Mutating a minibinder against a prophage protein

The target was a prophage protein, or possibly one domain of it: MEIITRIDAAKRGLKRYYTGKTCKHGHDSERWVYNGHCVECTMESNRRIRAEIKQIMINSSPQHSS

The starting design was an 87-residue minibinder: SEEPSEKEVKENERLSRRVIKKILKLGPLAMKYLKKFDKLLEVVSPKDMMPFHKKMLKASPKEMIRLMNGHIEFAKKVYGAEKEFAQ

The two are predicted to dock like this:
């Protein structure tokens, strides 16, 4: 993954950038240009809720009638 | 800006569960908007979700759809989430 600064990514209209450094939680991840946050940290923060949503959708699916 | 604190992540989780319950009351539209809500959580920071949750909790069903569509446009513009909402 190519290193690109936040400012250079913003100038190109990109939404993510890569510093080549791990975040404080140890992810080797891109960061959002908007807020500078690690993309993987964002995904991790919502992982439990997204799993609950997926379970709800599974439980609703087999008995679907139009 | 700063990453969300553990306190903010837990509060966002708590509010998310309440919003999910409201979305499930949308009748035939519930699953459609639950899928959209899931996609928002893939990309949008807890800090940006918190004000959205608070608005959703006060909203009528018609307002909830409007708020959801608006936050999707925010996610597309700010986080580049076009792929997550493409069909």
């Amino acid at each position: 993954m190519e290193i690109i600064t936040r400012i250079d990514a913003a100038k190109r209209g990109l939404k993510r950038y890569y510093t080549g450094k791990t975040c404080k939680h140890g992810h080797d991840s891109e960061r959002w240009v908007y807020n500078g946050h690690c993309v993987e940290c964002t995904m991790e923060s919502n992982r439990r809720i997204r799993a609950e949503i997926k379970q709800i959708m599974i439980n609703s699916s087999p008995q679907h009638s139009s | 800006s700063e990453e969300p604190s553990e306190k903010e992540v837990k509060e966002n989780e708590r509010l998310s569960r309440r919003v999910i319950k409201k979305i499930l009351k949308l009748g035939p539209l519930a699953m459609k908007y639950l899928k959209k809500f899931d996609k928002l959580l893939e990309v949008v920071s807890p800090k940006d979700m918190m004000p959205f949750h608070k608005k959703m909790l006060k909203a009528s069903p018609k307002e909830m759809i409007r708020l959801m569509n608006g936050h999707i446009e925010f996610a597309k513009k700010v986080y580049g989430a076009e792929k997550e909402f493409a069909q």

All structures and binding outcomes here were computed, not measured.

The first mutant carried K35F, in the binder's second helix, where Lys35 rested against the target's Met57. In short, predicted binding moved neither up nor down. Phe35 touched the same methionine, suggesting that the hydrocarbon stem of lysine already served as well as a ring. The starting design remained the incumbent, the best design so far and the base for each new mutant.

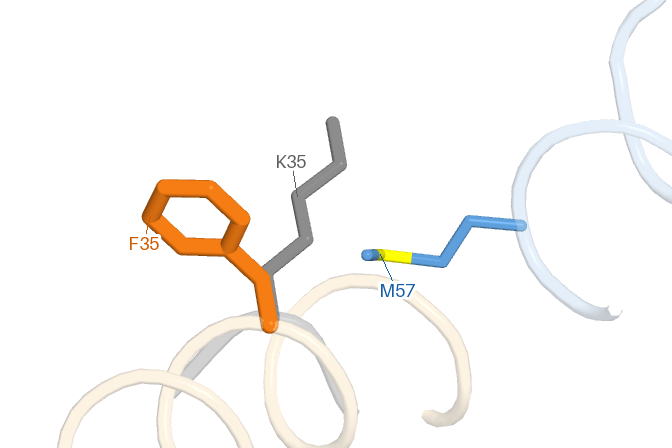
K35F beside the target's Met57, with the old side chain in gray, the new one in orange and the target in blue. Here and below, any dashes link polar atoms that lie close in one sampled model; the discussion ignores those that don't recur across predictions.

F37W enlarged a ring on the same helix, where Phe37 leaned on the target's Ile53. With this mutation, the binder was predicted to hold the target less firmly. Trp37 reached both Ile49 and Ile53 of the target, and the backbone of binder Val44 gained a hydrogen bond to target Asn46. However, binder Asn12 lost its bond to that asparagine, and binder Leu41 left target Ile49. The larger ring may have crowded its neighbors.

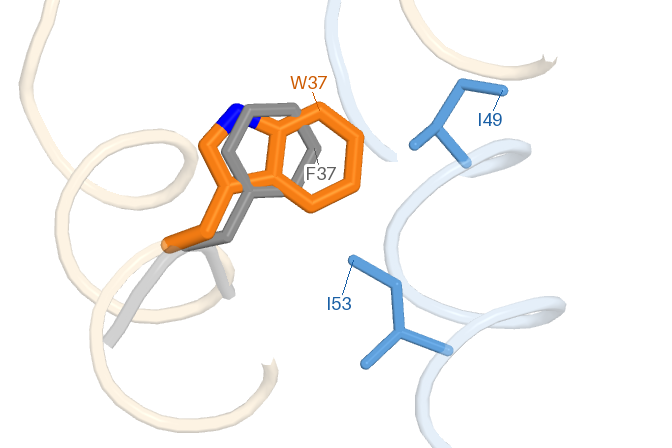
F37W with the target's Ile49 and Ile53.

E3D shortened Glu3, which lay in the binder's N-terminal loop, touching the target's His37 and hydrogen bonding to it through the backbone. The computed effect on binding was negative. Asp3 only grazed the target's Lys24, His25, His37, Cys38 and Cys41. Since the charge was unchanged, a poorer fit seemed the likelier cause.

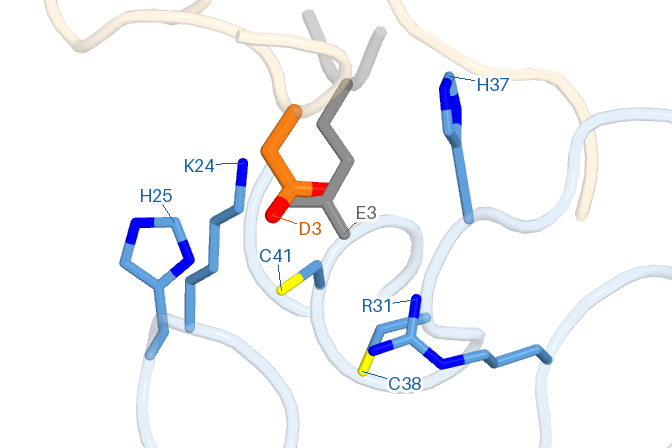
E3D among the target's Lys24, His25, Arg31, His37, Cys38 and Cys41.

P4V, F37K and E42K came together. Binder Pro4 had brushed target His37, binder Phe37 had covered target Ile53, and binder Glu42 had formed a salt bridge with target Arg50. This mutant was modelled as a far worse binder than the incumbent. It could not be placed reliably on the target, so its contacts were unknown. Putting a charge against a hydrophobic patch was a plausible cost, but no single mutation could be blamed.

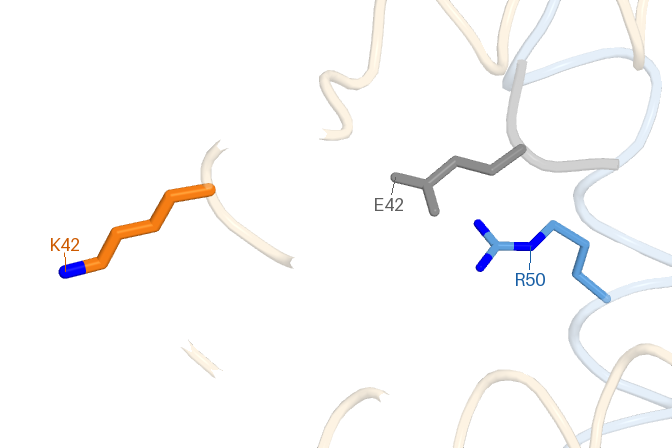
E42K and the target's Arg50, with the mutant laid onto the earlier design's pose.

P4N alone replaced the loop proline that lightly touched the target's His37. As a result, predicted affinity decreased. Asn4 found no lasting partner on the target. So small a change in contact explained little, though proline restricts the backbone and may have helped hold the loop in a useful shape.

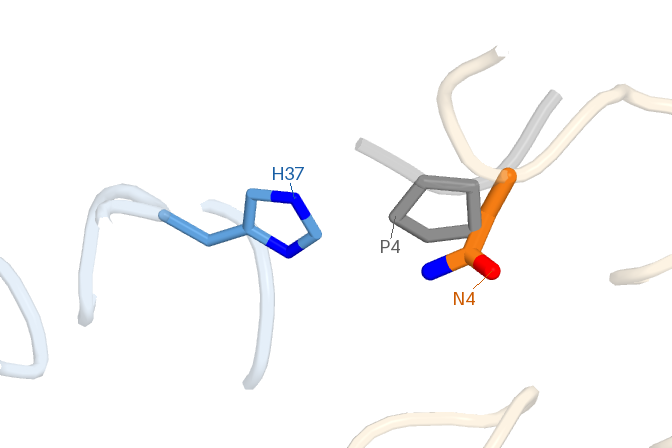
P4N near the target's His37.

E3T put a small, branched, polar residue in place of the glutamate lying against the target's His37. With this change, the modelled complex stayed about as strong as before. Thr3 settled against the target's Lys24, His25 and Cys41 instead. Binder Pro4 reached target Ser45, and the backbone of binder Val44 bonded to target Asn46, while target Ile49 exchanged the binder's Glu13 and Arg17 for Ile20. Gains and losses apparently balanced, and the mutation was not kept.

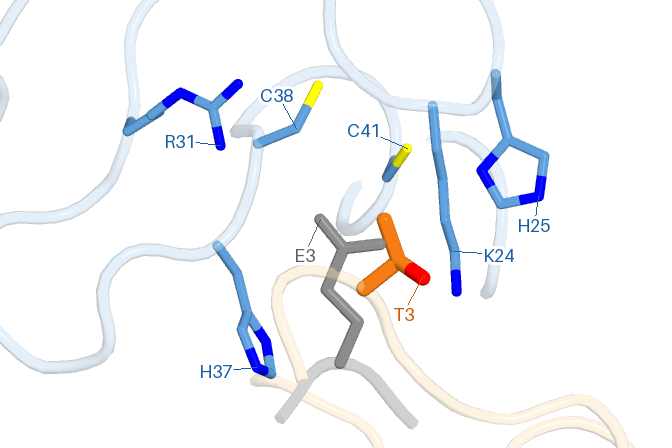
E3T with the target's Lys24, His25, His37 and Cys41 among the residues drawn.

The next mutant combined E3D, I20S and D38Y. Originally, binder Glu3 met target His37, the binder's Ile20 and Asp38 both touched target Ile53, and Asp38 also paired with target Arg50. The predicted direction for binding was downward. Asp3 now touched the target's Lys24 and Cys41 and bonded to its Cys38 backbone. Ser20 still met target Ile53, and Tyr38 lay across the target's Arg50, Ile53 and Met57. Yet Arg50 lost its salt bridges to both binder Asp38 and Glu42. That may have hurt, although E3D had already been unfavorable alone.

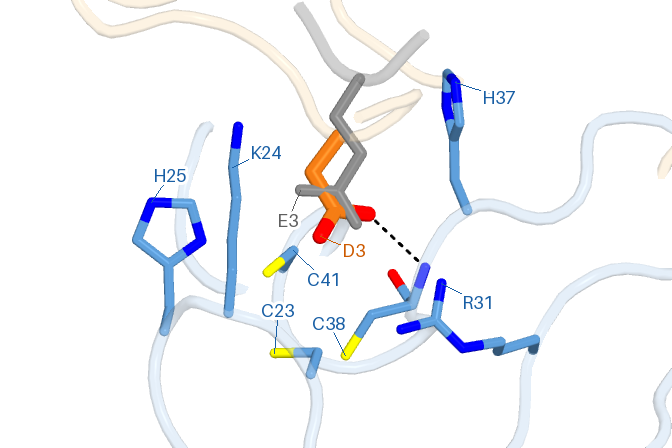
E3D beside target residues including Lys24, His37, Cys38 and Cys41.

K83E reversed a charge in the binder's C-terminal loop, where Lys83 had no consistent contact with the target. With it, the binder was expected to hold on about as firmly. Glu83 also stayed clear of the target, which probably explained the indifference, although binder Met31 slipped off target Ser60. The incumbent stood.

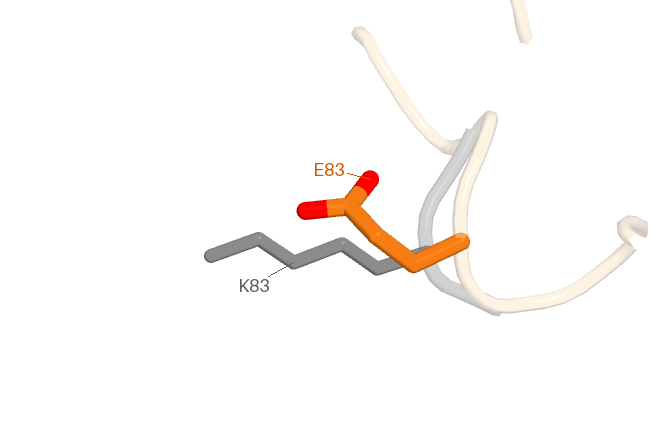
K83E, with no target residue near enough to draw.

K77S trimmed a lysine in the binder's fourth helix whose backbone hydrogen bonded to the target's Lys15. The effect on predicted binding was neutral. Ser77 made the same bond, and a contact through the main chain presumably had little need of a particular side chain. This mutation was also left behind.

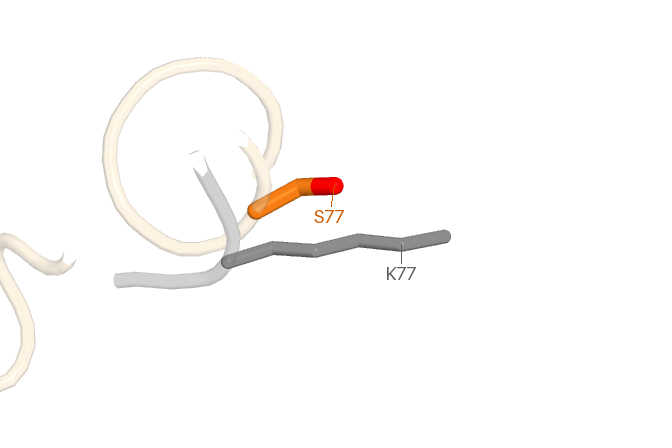
K77S, with no target residue within drawing range.

E3L offered a hydrophobic replacement for Glu3, the loop residue that touched and bonded to the target's His37. The mutant was predicted to be a worse binder than the incumbent. Leu3 rested on the target's Lys24 and His25. Leaving His37 could hardly be the whole reason, since threonine had done so harmlessly. Leucine lacked threonine's contact with target Cys41, and may have suited these partly polar surroundings less well.

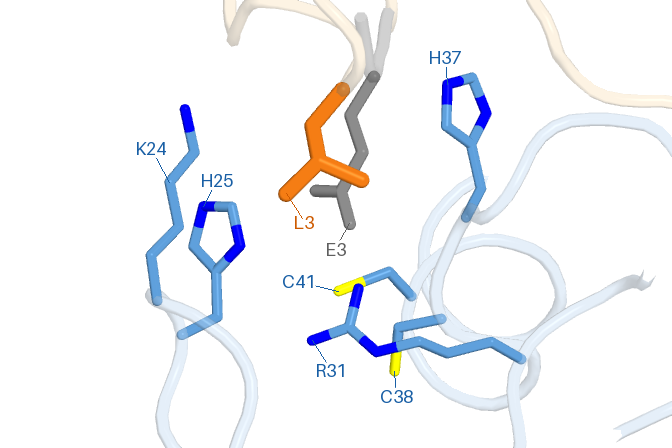
E3L among the target's Lys24, His25, Arg31, His37, Cys38 and Cys41.

E13D, E42K and V44Y were tried together. In the binder's first helix, Glu13 paired with target Arg48 and touched target Ile49. Binder Glu42 paired with target Arg50, and Val44, in the following loop, skimmed the target's Thr42 and Asn46. As a result of these mutations, predicted affinity increased, and the mutant became the incumbent. Asp13 kept the old contacts, Lys42 lay against Arg50 despite their like charges, and the Tyr44 backbone bonded to Asn46. Farther away, binder Glu84 gained a salt bridge to target Arg16, and binder Glu3 gained target His25 while losing His37. A broader readjustment may have outweighed the repulsion, but the credit belonged to the set.

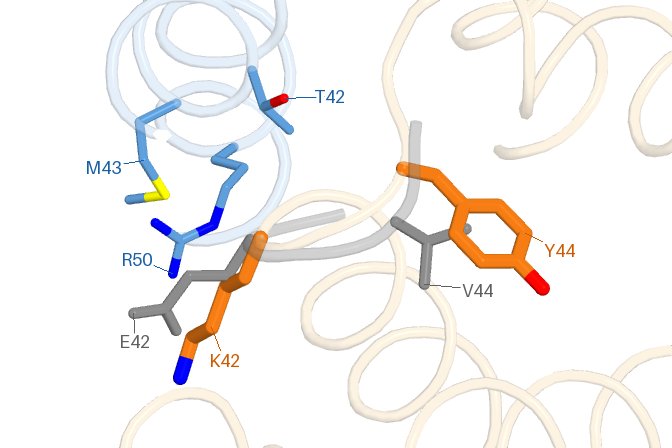
E42K and V44Y with the target's Thr42, Met43 and Arg50.

On that new background, Y79F removed a hydroxyl from the binder's fourth helix. Tyr79 had nestled against the target's Trp32 and Tyr34 and hydrogen bonded to its Asn35. Owing to this mutation, the modelled complex strengthened, and Y79F was carried forward. Phe79 kept both aromatic partners without the hydrogen bond, and binder Ser45 gained packing against target His37. The ring was probably what mattered here, since a partly buried hydroxyl does not always repay the cost of leaving water.

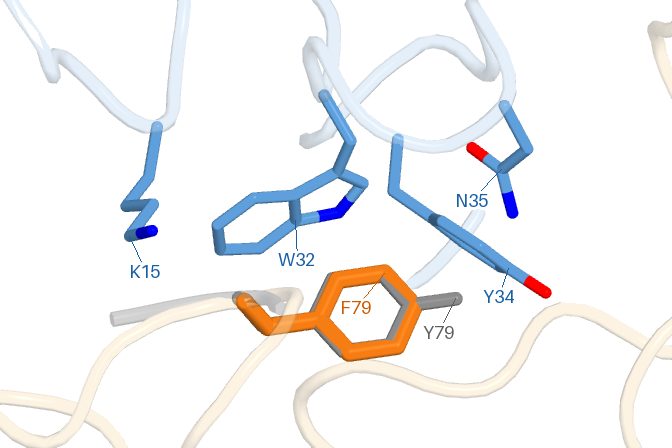
Y79F with the target's Lys15, Trp32, Tyr34 and Asn35.

P4F, V43I and V78K followed. In the incumbent, the Pro4 backbone bonded to target His25, while the binder's Val43 and Val78 touched the target's Trp32 and Tyr34, respectively. In sum, computed binding went down. Phe4 lay on the target's Cys41 and Ser45 without the His25 bond, and binder Glu3 came away from the target's Cys23 and Lys24. Ile43 and Lys78 kept their aromatic partners. A disturbed N-terminal loop or the new charge beside Tyr34 could have been responsible.

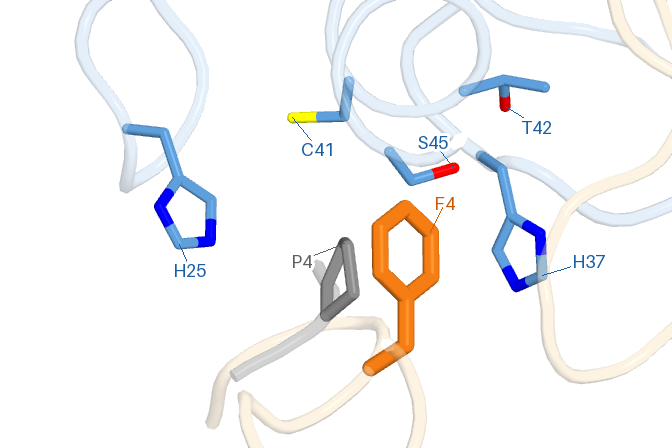
P4F near the target's His25, His37, Cys41, Thr42 and Ser45.

Y44R placed a positive charge in the loop after the binder's second helix, where Tyr44 bonded to target Asn46 through its backbone. With Y44R, the binder held the target less firmly in the prediction. Arg44 preserved that bond, but binder Ser45 lost its hold on target His37, and binder Asp13 lost its salt bridge to target Arg48. The side chain may therefore have mattered indirectly, by influencing how the loop sat.

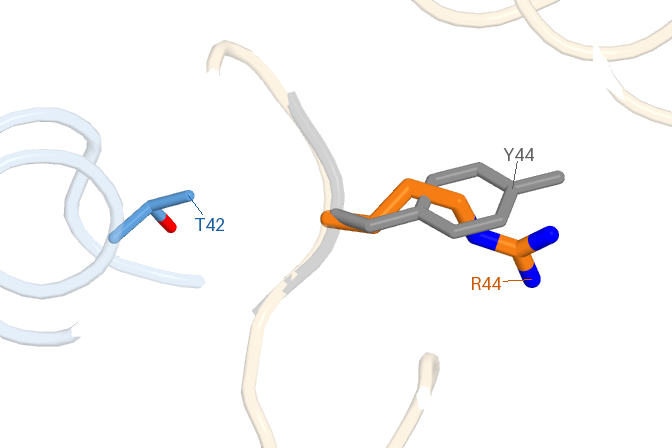
Y44R beside the target's Thr42.

Another mutant joined P4M, S16D and L34A. Binder Pro4 had bonded to target His25, binder Ser16 had touched target Ile49, and binder Leu34 had spanned the target's Ile53, Ile56 and Met57. The predicted effect on binding was strongly negative. The binder shifted on the target, Ala34 reached only Met57, and Asp16 set a charge against Ile49. Met4 made no stable contact, and binder Glu3 lost the target's Cys23, Lys24 and Arg31. Thinner hydrophobic packing and a loosened loop probably both contributed, though their shares could not be separated.

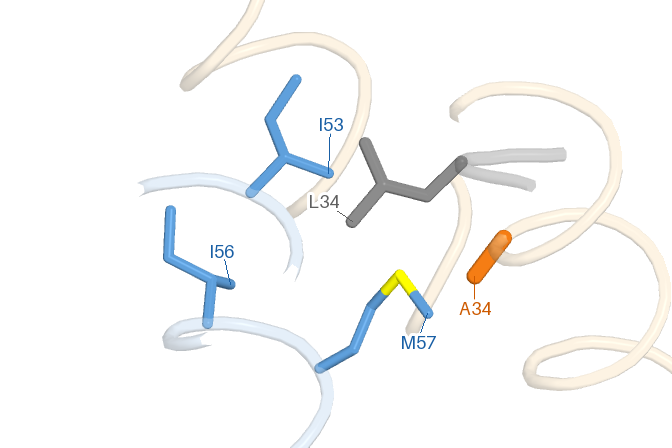
L34A facing the target's Ile53, Ile56 and Met57.

D13A, L41R and S45L were introduced as a group. Binder Asp13 had paired with target Arg48, and binder Ser45 had bonded to target His37. Binder Leu41 had sat among the target's Asn46, Ile49 and Arg50. This mutant was computed to be a much worse binder than the incumbent. No dependable bound arrangement emerged, leaving no contacts to inspect. An arginine forced between a hydrophobic residue and another arginine was a reasonable suspect, but it was not tested alone.

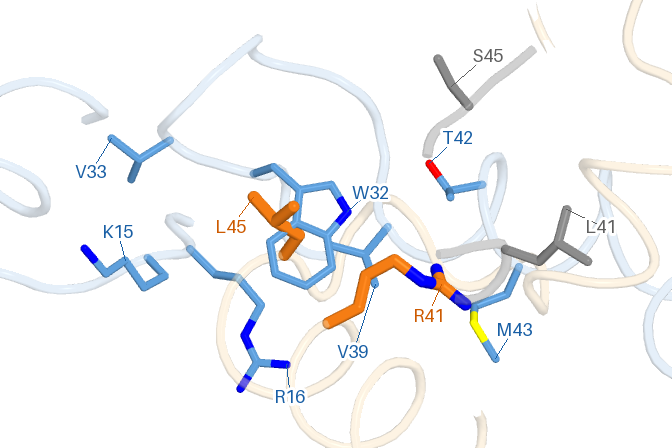
L41R and S45L laid onto the earlier design's pose, with target residues including Trp32, Val39, Thr42 and Met43.

D13K reversed the charge of the binder aspartate that paired with target Arg48 and touched target Ile49. After this mutation, predicted affinity held, and the incumbent stayed. Lys13 kept the Ile49 contact without the salt bridge, while binder Arg17 stopped packing against target Glu52. The bridge to Arg48 was apparently worth little, perhaps because water competed for the charges. That also made its loss a weak explanation for Y44R.

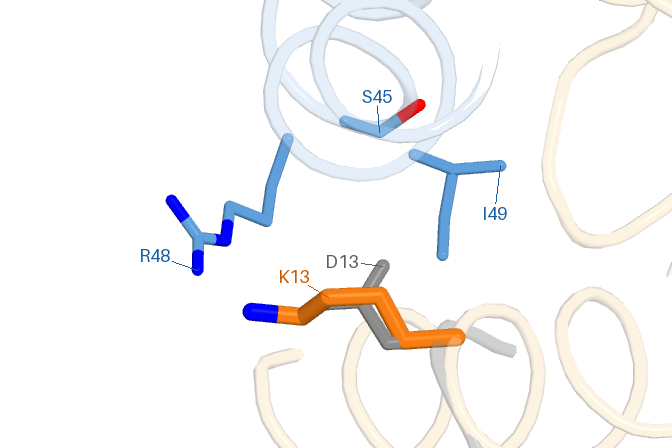
D13K with the target's Ser45, Arg48 and Ile49.

K7E, K42M and F79Y changed three binder helices at once. Lys7 had no regular target partner, Lys42 lay against target Arg50, and Phe79 touched the target's Trp32 and Tyr34. Owing to these mutations, the predicted complex weakened. Glu7 remained out of contact, and Met42 touched Arg50 without the repulsion. Tyr79 kept its aromatic partners, but packing was lost between binder Ser45 and target His37, and between binder Arg17 and target Glu52. The restored hydroxyl was the leading suspect given the Y79F result, though the other mutations may have contributed.

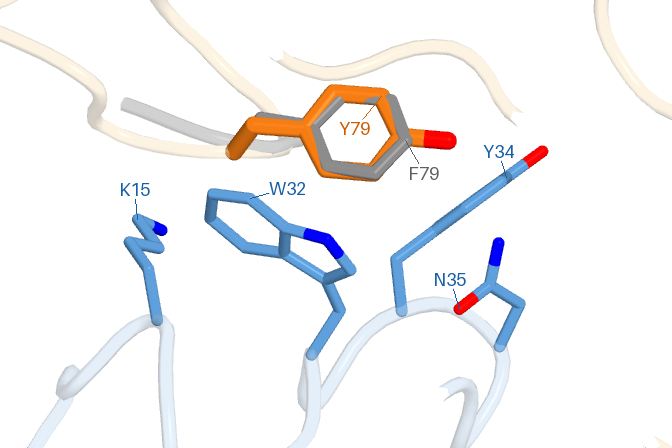
F79Y with the target's Lys15, Trp32, Tyr34 and Asn35.

The best design overall carried E13D, E42K, V44Y and Y79F. It had a confidently modelled interface and was predicted to bind better than the start: SEEPSEKEVKENDRLSRRVIKKILKLGPLAMKYLKKFDKLLKVYSPKDMMPFHKKMLKASPKEMIRLMNGHIEFAKKVFGAEKEFAQ

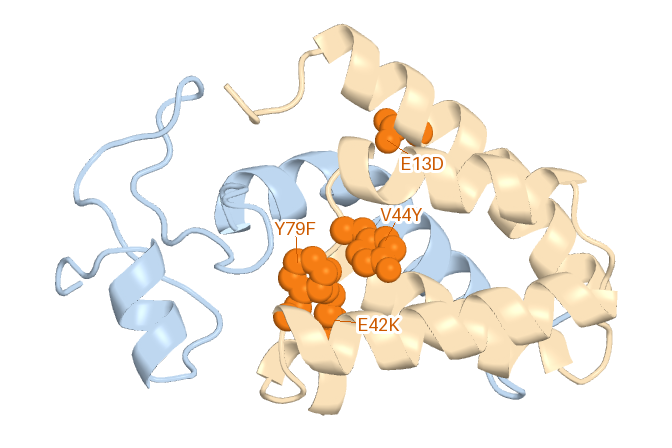
The whole final complex, with the target in pale blue, the binder in pale orange and side chains that differ from the start as orange spheres.

Against this target, the predictions favored a hydrophobic face, built from the binder's Ile20, Leu24, Met31, Leu34, Phe37 and Leu41, over the target helix bearing Ile49, Ile53, Ile56 and Met57. Alongside it, binder Asn12 and the backbone of Leu41 and Tyr44 bonded to target Asn46, and acidic binder Asp38 paired with target Arg50. A second nonpolar group, the binder's Val43, Phe74, Val78 and Phe79, covered the target's Trp32 and Tyr34. Phenylalanine over tyrosine at binder position 79 was the only gain traced to a single mutation.

In the binder's loops, the predictions favored glutamate or threonine at position 3, proline at 4, and tyrosine over arginine at 44, while positions 13, 35, 77 and 83 tolerated the single mutations tried. They argued against tryptophan at 37 and aspartate or leucine at 3. Less certainly, because the evidence came from combined mutations, they also argued against shrinking Leu34 or putting charges into either hydrophobic patch.